The target is shikimate kinase from Clostridiaceae.

Target sequence: MKIQVIGASGTGKSTLGKYISKKTGVYWIDTDKYLWKDPSFTENYPVEERFEMYNNDIANHQYYIVSGSVHSWNPQGFNDREMLVLLIIDEEIRMKRIYDREFSRFGERMLPDGDHYQLTCEFIDWCKTYLTADENAVNSLANHKLRLKDASCKTLILDGNQPVDILCTHVLNAYWADPSG

Starting binder: MSIDELLRRLFRYMARYMERKAGGAPDDDDDEDFRFFAAMSEETFDALMRLVTRLMLEARARQ

Structure prediction before any mutation:
């Protein structure tokens, strides 16, 4: 079982990937662990170290559930996946989820006069570009659709505004309905 | 019970679970597979799901 889940911030790709891993016992990979040295997302690993971490995961795990993409620095990464799932939700719902999550982290610090106000505004503005950025932007709908178009595996598009158990059932039913040997 | 039979029963349960959560009327309780799996604790069901997944993956690896 080799399943990749992609989608914008706020679509629930990590929640879904973790849940599938819990139900199947298959190893879960969050691709953000290859990018960020720290939990605050302030410093990236050099590309060489990202390849080392990726190669170690692939060497140690025959099966995987991966949330996110490595295509921007490793175009061959996870190319042995058996299924590629794209999560999409209504943009208004996605932006509300992003705002609520940032507020739960920063509270009044992200409001006007707070010390995180400018950084939060920049992050939210970047998130708003998902639908309008072209396929060269790493985190854009156009780029994600290009990943699906170029995929040699089964693809699935799901509405991320569903309970995680329903999403998991859709993925597993689709996986088992066409078990290519 | 064979693995193939267990998988067919589990797959039917998961399909009916999706129908129920999608806002369909509750199905009647005459579906023995639905009652069997729905009566399990979450921990027991998760353990069953992991076991079935491992057995399927092992079966494919022998090809």
């Amino acid at each position: 079982m080799k399943i990749q889940v992609i989608g914008a911030s706020g679509t629930g790709k990590s929640t879904l990937g973790k849940y599938i891993s819990k139900k199947t016992g298959v190893y879960w990979i969050d691709t953000d662990k290859y990018l960020w040295k720290d939990p605050s997302f302030t410093e990236n690993y050099p590309v060489e170290e990202r390849f080392e971490m990726y190669n170690n995961d692939i060497a140690n795990h025959q099966y995987y559930i991966v949330s996110g993409s490595v295509h921007s620095w490793n175009p061959q990464g996870f190319n042995d996946r058996e299924m590629l799932v794209l999560l999409i939700i209504d943009e208004e719902i996605r932006m509300k989820r992003i705002y609520d999550r940032e507020f739960s982290r920063f509270g009044e610090r992200m409001l006007p006069d707070g010390d995180h106000y400018q950084l939060t505004c920049e992050f939210i503005d970047w998130c708003k570009t998902y639908l309008t950025a072209d396929e060269n932007a790493v985190n854009s709908l156009a780029n994600h659709k290009l990943r699906l178009k170029d995929a040699s595996c089964k693809t699935l598009i799901l509405d991320g505004n569903q309970p995680v158990d329903i999403l998991c059932t859709h993925v597993l039913n689709a996986y088992w309905a066409d078990p290519s040997g | 019970m064979s693995i193939d039979e267990l998988l067919r029963r589990l797959f039917r349960y998961m399909a009916r679970y999706m129908e129920r959560k999608a806002g369909g009327a509750p199905d009647d309780d005459d579906d023995e597979d639905f009652r069997f799996f729905a009566a399990m604790s979450e921990e027991t069901f998760d353990a069953l799901m992991r076991l079935v997944t491992r057995l399927m993956l092992e079966a494919r690896a022998r090809q």

All structures and binding effects here are predicted by computation, not measured at the bench.

## Step 1: Met18Phe/Glu42Lys

On the binder's first helix, Met18 rests against target Thr169 and His170. On its third, Glu42 forms a salt bridge with target Lys22. With both replaced, the binder is predicted to bind about as before, so the starting design remains the incumbent.

Phe18 retains only Thr169, Lys42 grazes target Lys23, and binder Asp46 also loses its bridge to Lys22. These contacts do not explain the unchanged result.

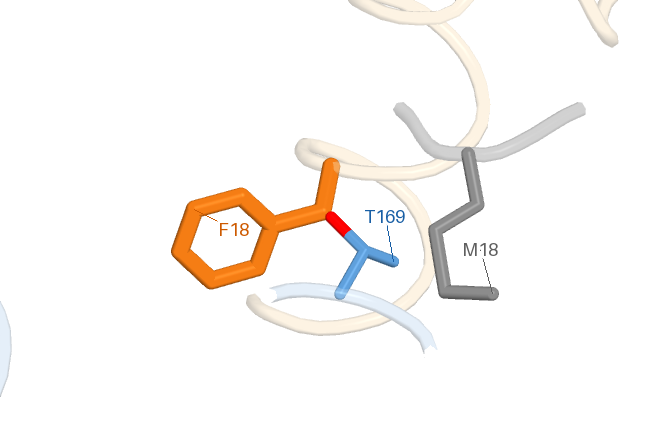
Met18Phe near target Thr169, with the old binder laid onto the new pose, the old side chain gray, the new orange and target residues blue. These views use one predicted model apiece and draw its polar contacts as dashes; the text goes by what most predictions agree on, which may be fewer bonds.

## Step 2: Arg50Glu

Binder Arg50, in helix 3, hydrogen-bonds to the backbone of target Lys22 and Lys23 and lies against Thr24 and Gly25. Should it become glutamate, recognition is expected to deteriorate.

No reliable pose emerges. An acid may sit poorly beside the backbone carbonyls at the end of this target helix.

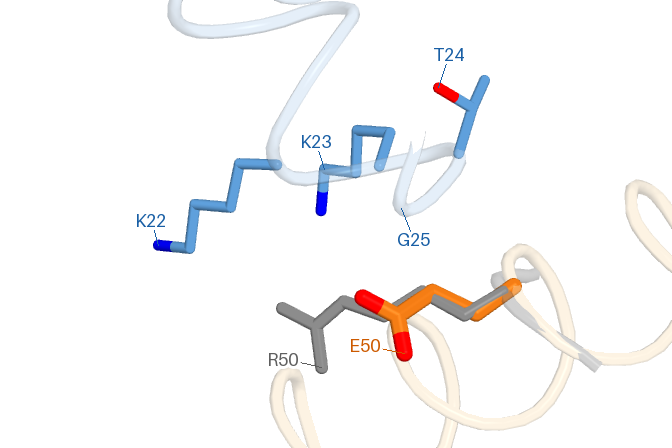
Arg50Glu beside target Lys22, Lys23, Thr24 and Gly25.

## Step 3: Phe11His/Thr53Val

Binder Phe11, in helix 1, meets target Trp176, and Thr53, in helix 3, meets target Thr24. The predicted effect of replacing both is a looser hold.

The binder cannot be placed with confidence. Valine keeps threonine's shape but lacks its hydroxyl, which may matter, though neither replacement is tested alone.

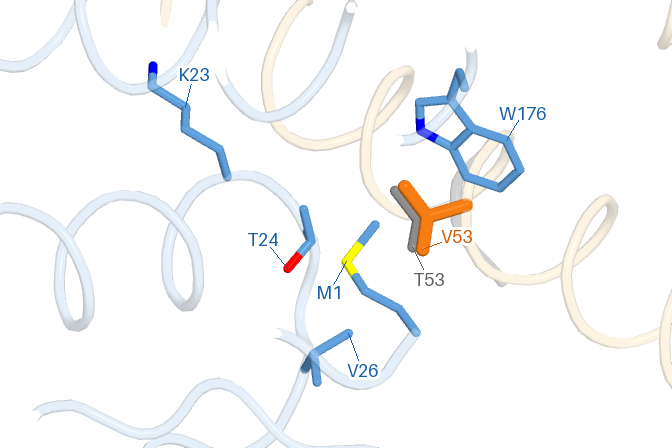
Thr53Val among target Met1, Lys23, Thr24, Val26 and Trp176.

## Step 4: Ala61Leu

Binder Ala61, late in helix 3, just brushes target Tyr63. Carrying leucine here, the binder is predicted to bind much as it did, and the incumbent stays.

Leu61 only skims target Gln62 and Tyr63, probably too near the rim for extra bulk to help.

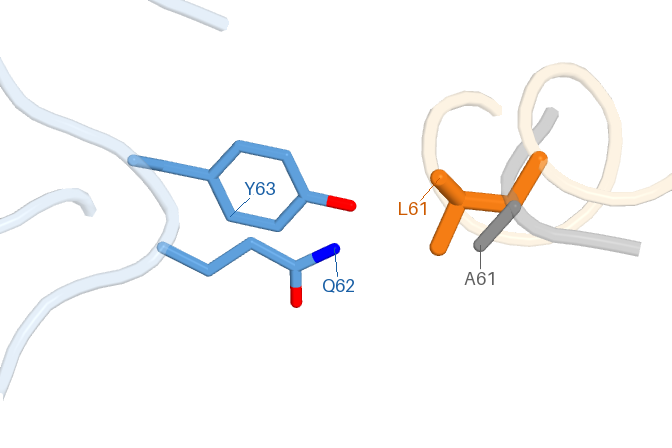
Ala61Leu near target Gln62 and Tyr63.

## Step 5: Val52Asn/Thr53Ile

Binder Val52, in helix 3, has no lasting target contact, while Thr53 sits against target Thr24. Should both be replaced, modelled recognition deteriorates sharply.

The pose is uncertain. Isoleucine may crowd the site, or asparagine may destabilize the binder's helix.

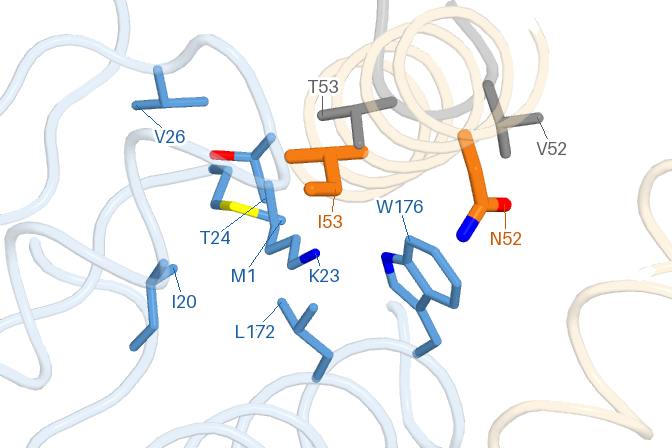
Val52Asn/Thr53Ile laid onto the earlier pose, near target Lys23, Thr24, Leu172 and Trp176.

## Step 6: Phe45Leu/Arg60Tyr

In binder helix 3, Phe45 grazes target Lys23, and Arg60 lies along target Tyr175 and hydrogen-bonds to it. The computed hold after these replacements is far looser.

There is no dependable pose to inspect. Losing the flexible, positive side chain at 60 is a plausible cause, but Phe45 may also support the fold.

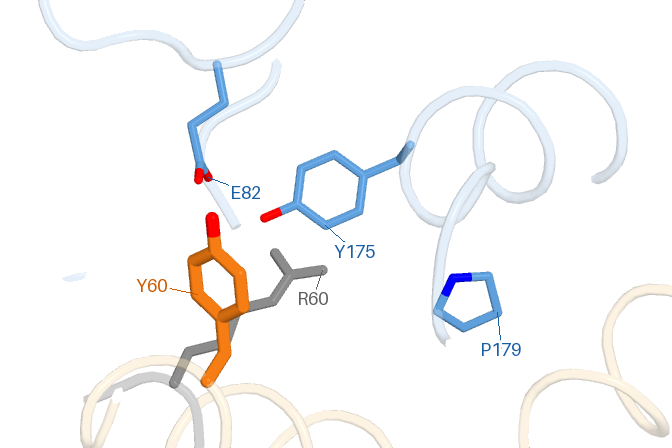
Arg60Tyr near target Glu82, Tyr175 and Pro179.

## Step 7: Thr53Asn/Gln63Ser

Binder Thr53 contacts target Thr24, whereas the terminal Gln63 has no steady partner. With this pair replaced, the binder is predicted to bind far less readily.

No convincing pose forms. Every variant that replaces Thr53 has lost ground, suggesting a need for both its small size and its hydroxyl, although each carries a second replacement.

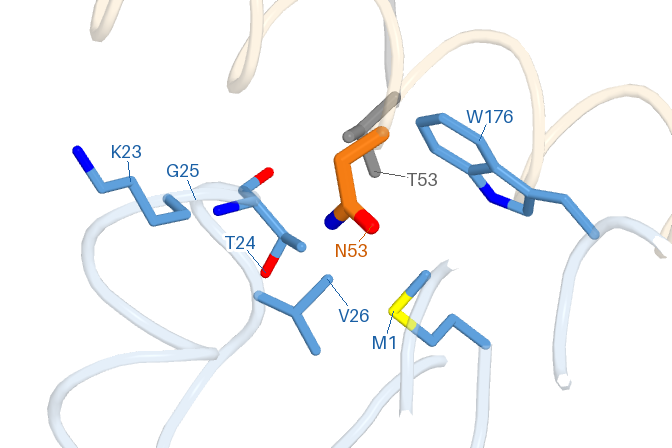
Thr53Asn laid onto the earlier pose, near target Lys23, Thr24, Gly25 and Val26.

## Step 8: Met14Val/Arg50Gln

Binder Met14, in helix 1, touches target Thr169 and Leu172, and Arg50 engages the target from Lys22 to Gly25. Should both be replaced, recognition is expected to improve. This variant becomes the incumbent.

Gln50 preserves arginine's contacts, while Val14 withdraws from the target and binder Tyr17 stops leaning on target Asp165. Glutamine can donate a hydrogen bond, unlike charged glutamate, without bringing positive charge near the target's lysines. That may help, but the credit cannot be divided.

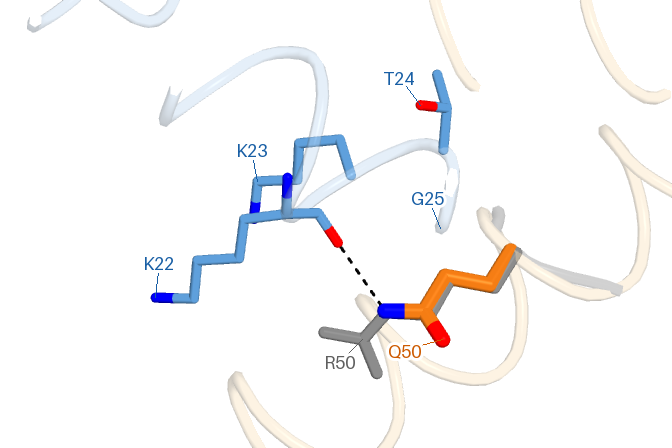
Arg50Gln beside target Lys22, Lys23, Thr24 and Gly25.

## Step 9: Arg12Gly/Ala22Val

In binder helix 1, Arg12 makes no persistent target contact, and Ala22 nestles against target Asp165 and Ile166. The predicted hold with both replacements is neither tighter nor looser, and they are not kept.

The pose shifts. Val22 meets target Thr169 and Asn173, binder Lys21 gains a salt bridge to target Asp165, and binder Phe11 leaves target Trp176. Gains and losses seem to cancel.

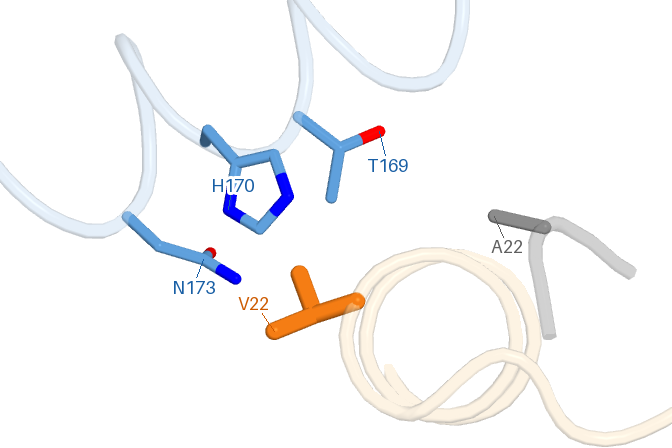
Ala22Val near target Thr169, His170 and Asn173, with the old binder laid onto the new pose.

## Step 10: Phe11Glu

In the incumbent, Phe11 lies against target Leu172 and Trp176. With glutamate instead, the binder is predicted to bind about as readily, and the incumbent stands.

Glu11 has no stable target contact, so the ring's packing appears dispensable.

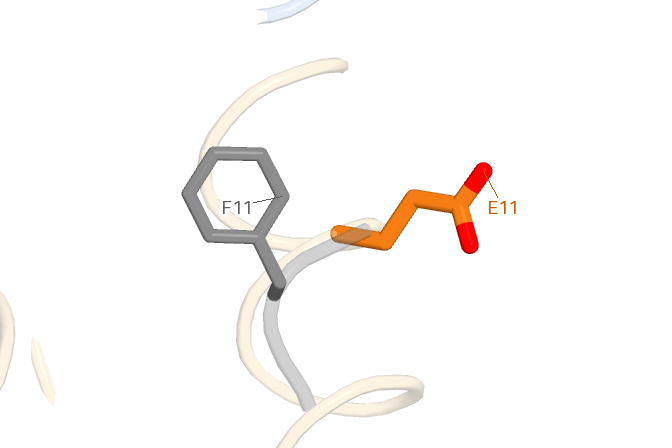
Phe11Glu, with the old binder laid onto the new pose and no target residue close enough to draw.

## Step 11: Glu42Gln/Asp46Asn

In binder helix 3, Glu42 pairs with target Lys22, and Asp46 with both Lys22 and Lys23. Should both acids become amides, predicted recognition deteriorates greatly.

No trustworthy pose remains. Shape changes little, so lost charge is the likely cause. Step 1 tolerates losing the Lys22 bridges, which hints that the Asp46 bridge to Lys23 matters most.

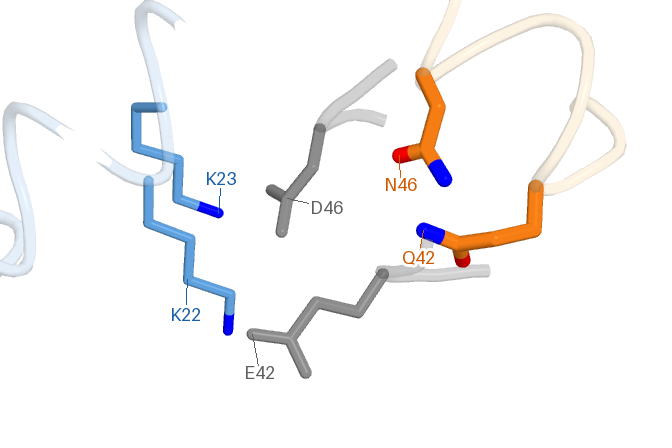
Glu42Gln/Asp46Asn laid onto the earlier pose, facing target Lys22 and Lys23.

## Step 12: Ala15Leu

Binder Ala15, in helix 1, scarcely reaches target Thr169 and Asn173. The computed effect of leucine is a far tighter hold, and this variant is the new incumbent.

Leu15 settles against target Thr169, Leu172 and Asn173. It probably fills a space that alanine leaves open along this helix, burying nonpolar surface.

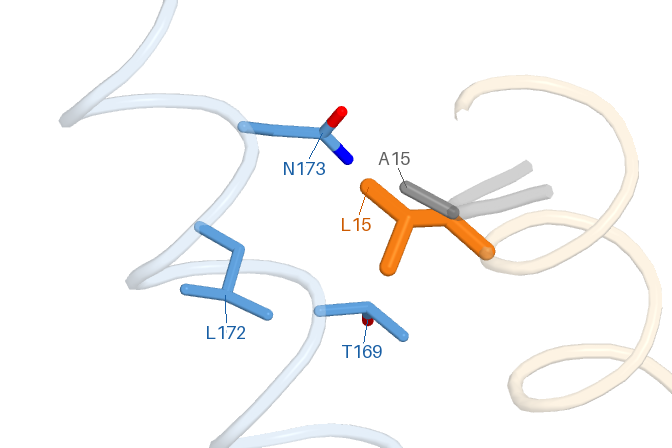
Ala15Leu against target Thr169, Leu172 and Asn173.

## Step 13: Phe11His/Arg60Lys

Binder Phe11 touches target Leu172 and Trp176. Arg60 now bridges to target Glu82, hydrogen-bonds to Tyr175 and rests on Tyr175 and Trp176. With both replaced, the binder is predicted to bind more readily, and the pair is carried forward.

His11 keeps only Trp176, and Lys60 keeps the polar bonds without the packing, so the contacts do not explain the gain. His11 being acceptable here does point toward Thr53Val as the trouble in step 3.

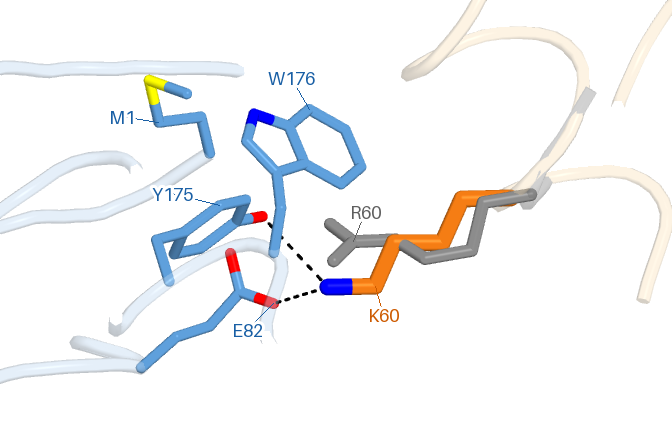
Arg60Lys near target Met1, Glu82, Tyr175 and Trp176.

## Step 14: Asp46Glu

Binder Asp46 forms salt bridges with target Lys22 and Lys23. Should it lengthen to glutamate, recognition is expected to deteriorate.

Glu46 still pairs with both lysines, but binder Glu42 loses Lys22. That loss is tolerated in step 1, so the longer, more flexible side chain may itself be a poorer fit.

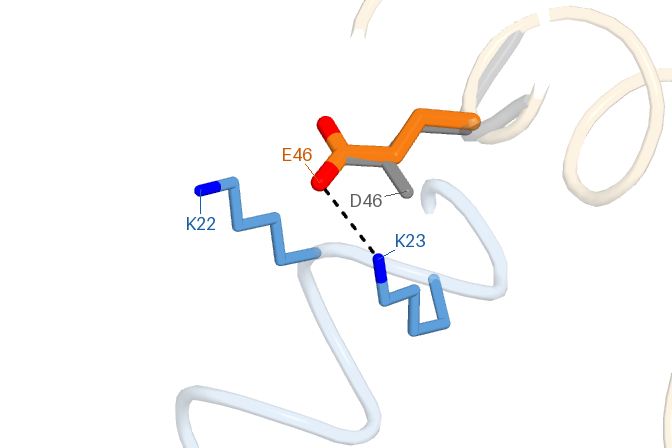
Asp46Glu facing target Lys22 and Lys23.

## Step 15: Glu32Pro

Binder Glu32, in helix 2, has no regular contact with the target. The modelled hold with proline is essentially unchanged, and the incumbent is retained.

Pro32 also stays clear of the target, which probably explains the indifference.

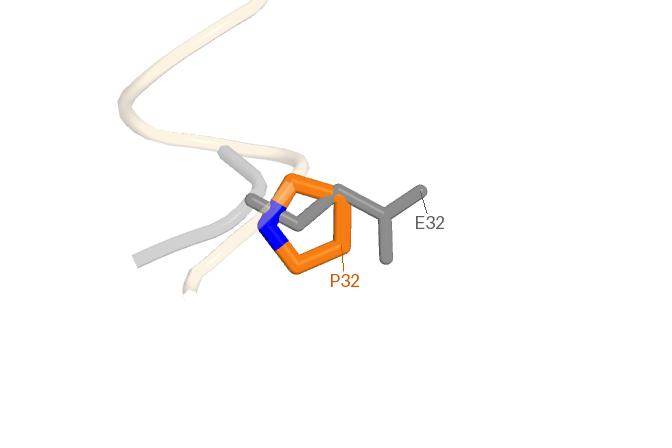
Glu32Pro, with no target residue close enough to draw.

## Step 16: His11Phe/Lys60Ala

Binder His11 contacts target Trp176, and Lys60 bonds with target Glu82 and Tyr175. With these replacements, the binder is predicted to bind less readily.

Phe11 regains target Leu172, but Ala60 loses touch with the target. Since position 11 seems tolerant, the missing salt bridge and hydrogen bond are the likelier cause.

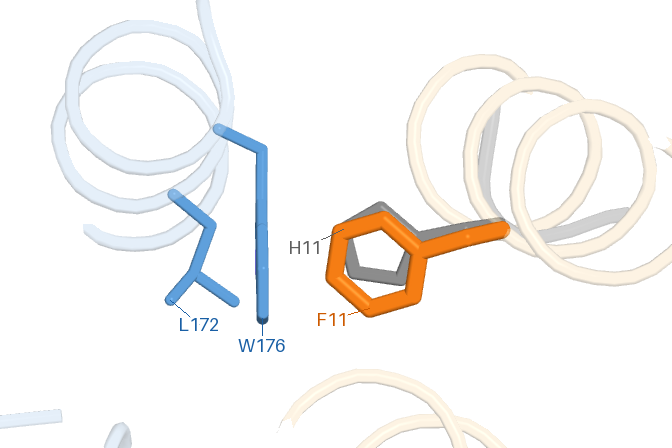
His11Phe near target Leu172 and Trp176.

## Step 17: Glu19Tyr/Phe45Glu

Binder Glu19, in helix 1, rests on target Ile166, and Phe45 lightly touches target Lys23. Should both be replaced, computed recognition deteriorates.

The binder's new Tyr19 keeps Ile166 and Glu45 gains a bridge to Lys23, but binder Met18 loses target Tyr19 and Cys168. Removing Phe45 may disturb packing between the binder's helices, which would also fit step 6.

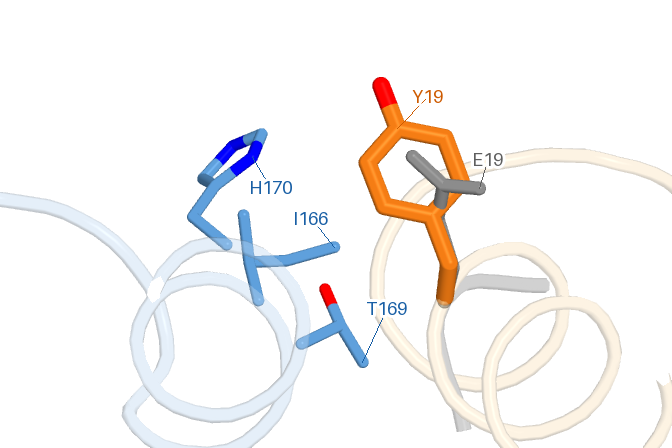
Glu19Tyr near target Ile166, Thr169 and His170.

## Step 18: Met18Ile

In the incumbent, Met18 reaches target Tyr19, Lys23, Cys168 and Thr169. The predicted hold with isoleucine is about the same, so methionine stays.

Ile18 contacts target Asp165 and Thr169, while binder Leu15 loses Thr169. Together with step 1, this suggests that several hydrophobic shapes serve here.

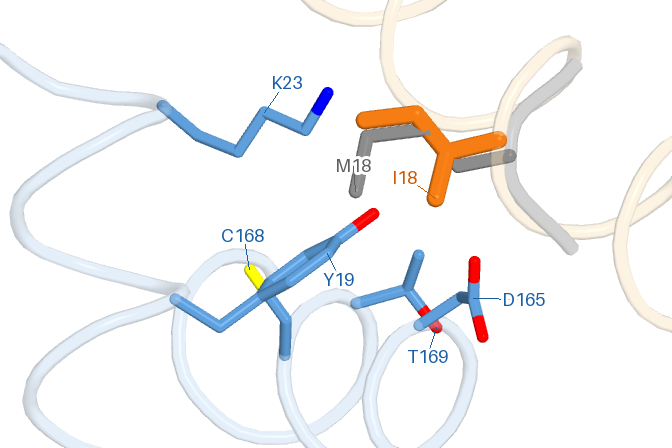
Met18Ile among target Tyr19, Lys23, Asp165, Cys168 and Thr169.

## What the predictions favor

The best design is the incumbent from step 13, carrying Phe11His/Met14Val/Ala15Leu/Arg50Gln/Arg60Lys. It is predicted to bind far better than the start, with a confidently modelled interface.

Final binder: MSIDELLRRLHRYVLRYMERKAGGAPDDDDDEDFRFFAAMSEETFDALMQLVTRLMLEAKARQ

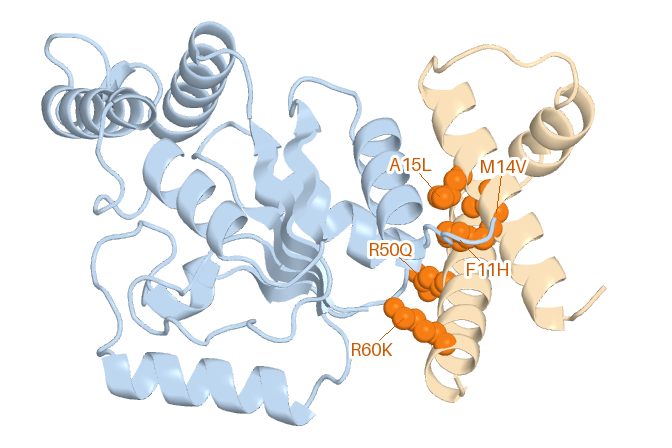
The final complex, with the target pale blue, the binder pale orange and side chains that differ from the start as orange spheres.

On binder helix 1, the predictions favor leucine at 15 against target Thr169, Leu172 and Asn173, the only gain traced to a single replacement. A hydrophobic residue suits 18, while 11 is permissive.

On helix 3, they favor a short acid at 46 facing target Lys22 and Lys23, supported by Glu42. Position 50 suits a hydrogen-bond donor such as glutamine, 53 suits threonine against target Thr24, and 60 suits a positive side chain reaching target Glu82 and Tyr175. Binder Met56 and Leu57, never varied, add nonpolar contact with target Trp176.

The predictions disfavor neutralizing both acids, lengthening Asp46 or placing an acid at 50. On the weaker evidence of paired replacements, they also disfavor altering Thr53 or Phe45 and removing the charge at 60.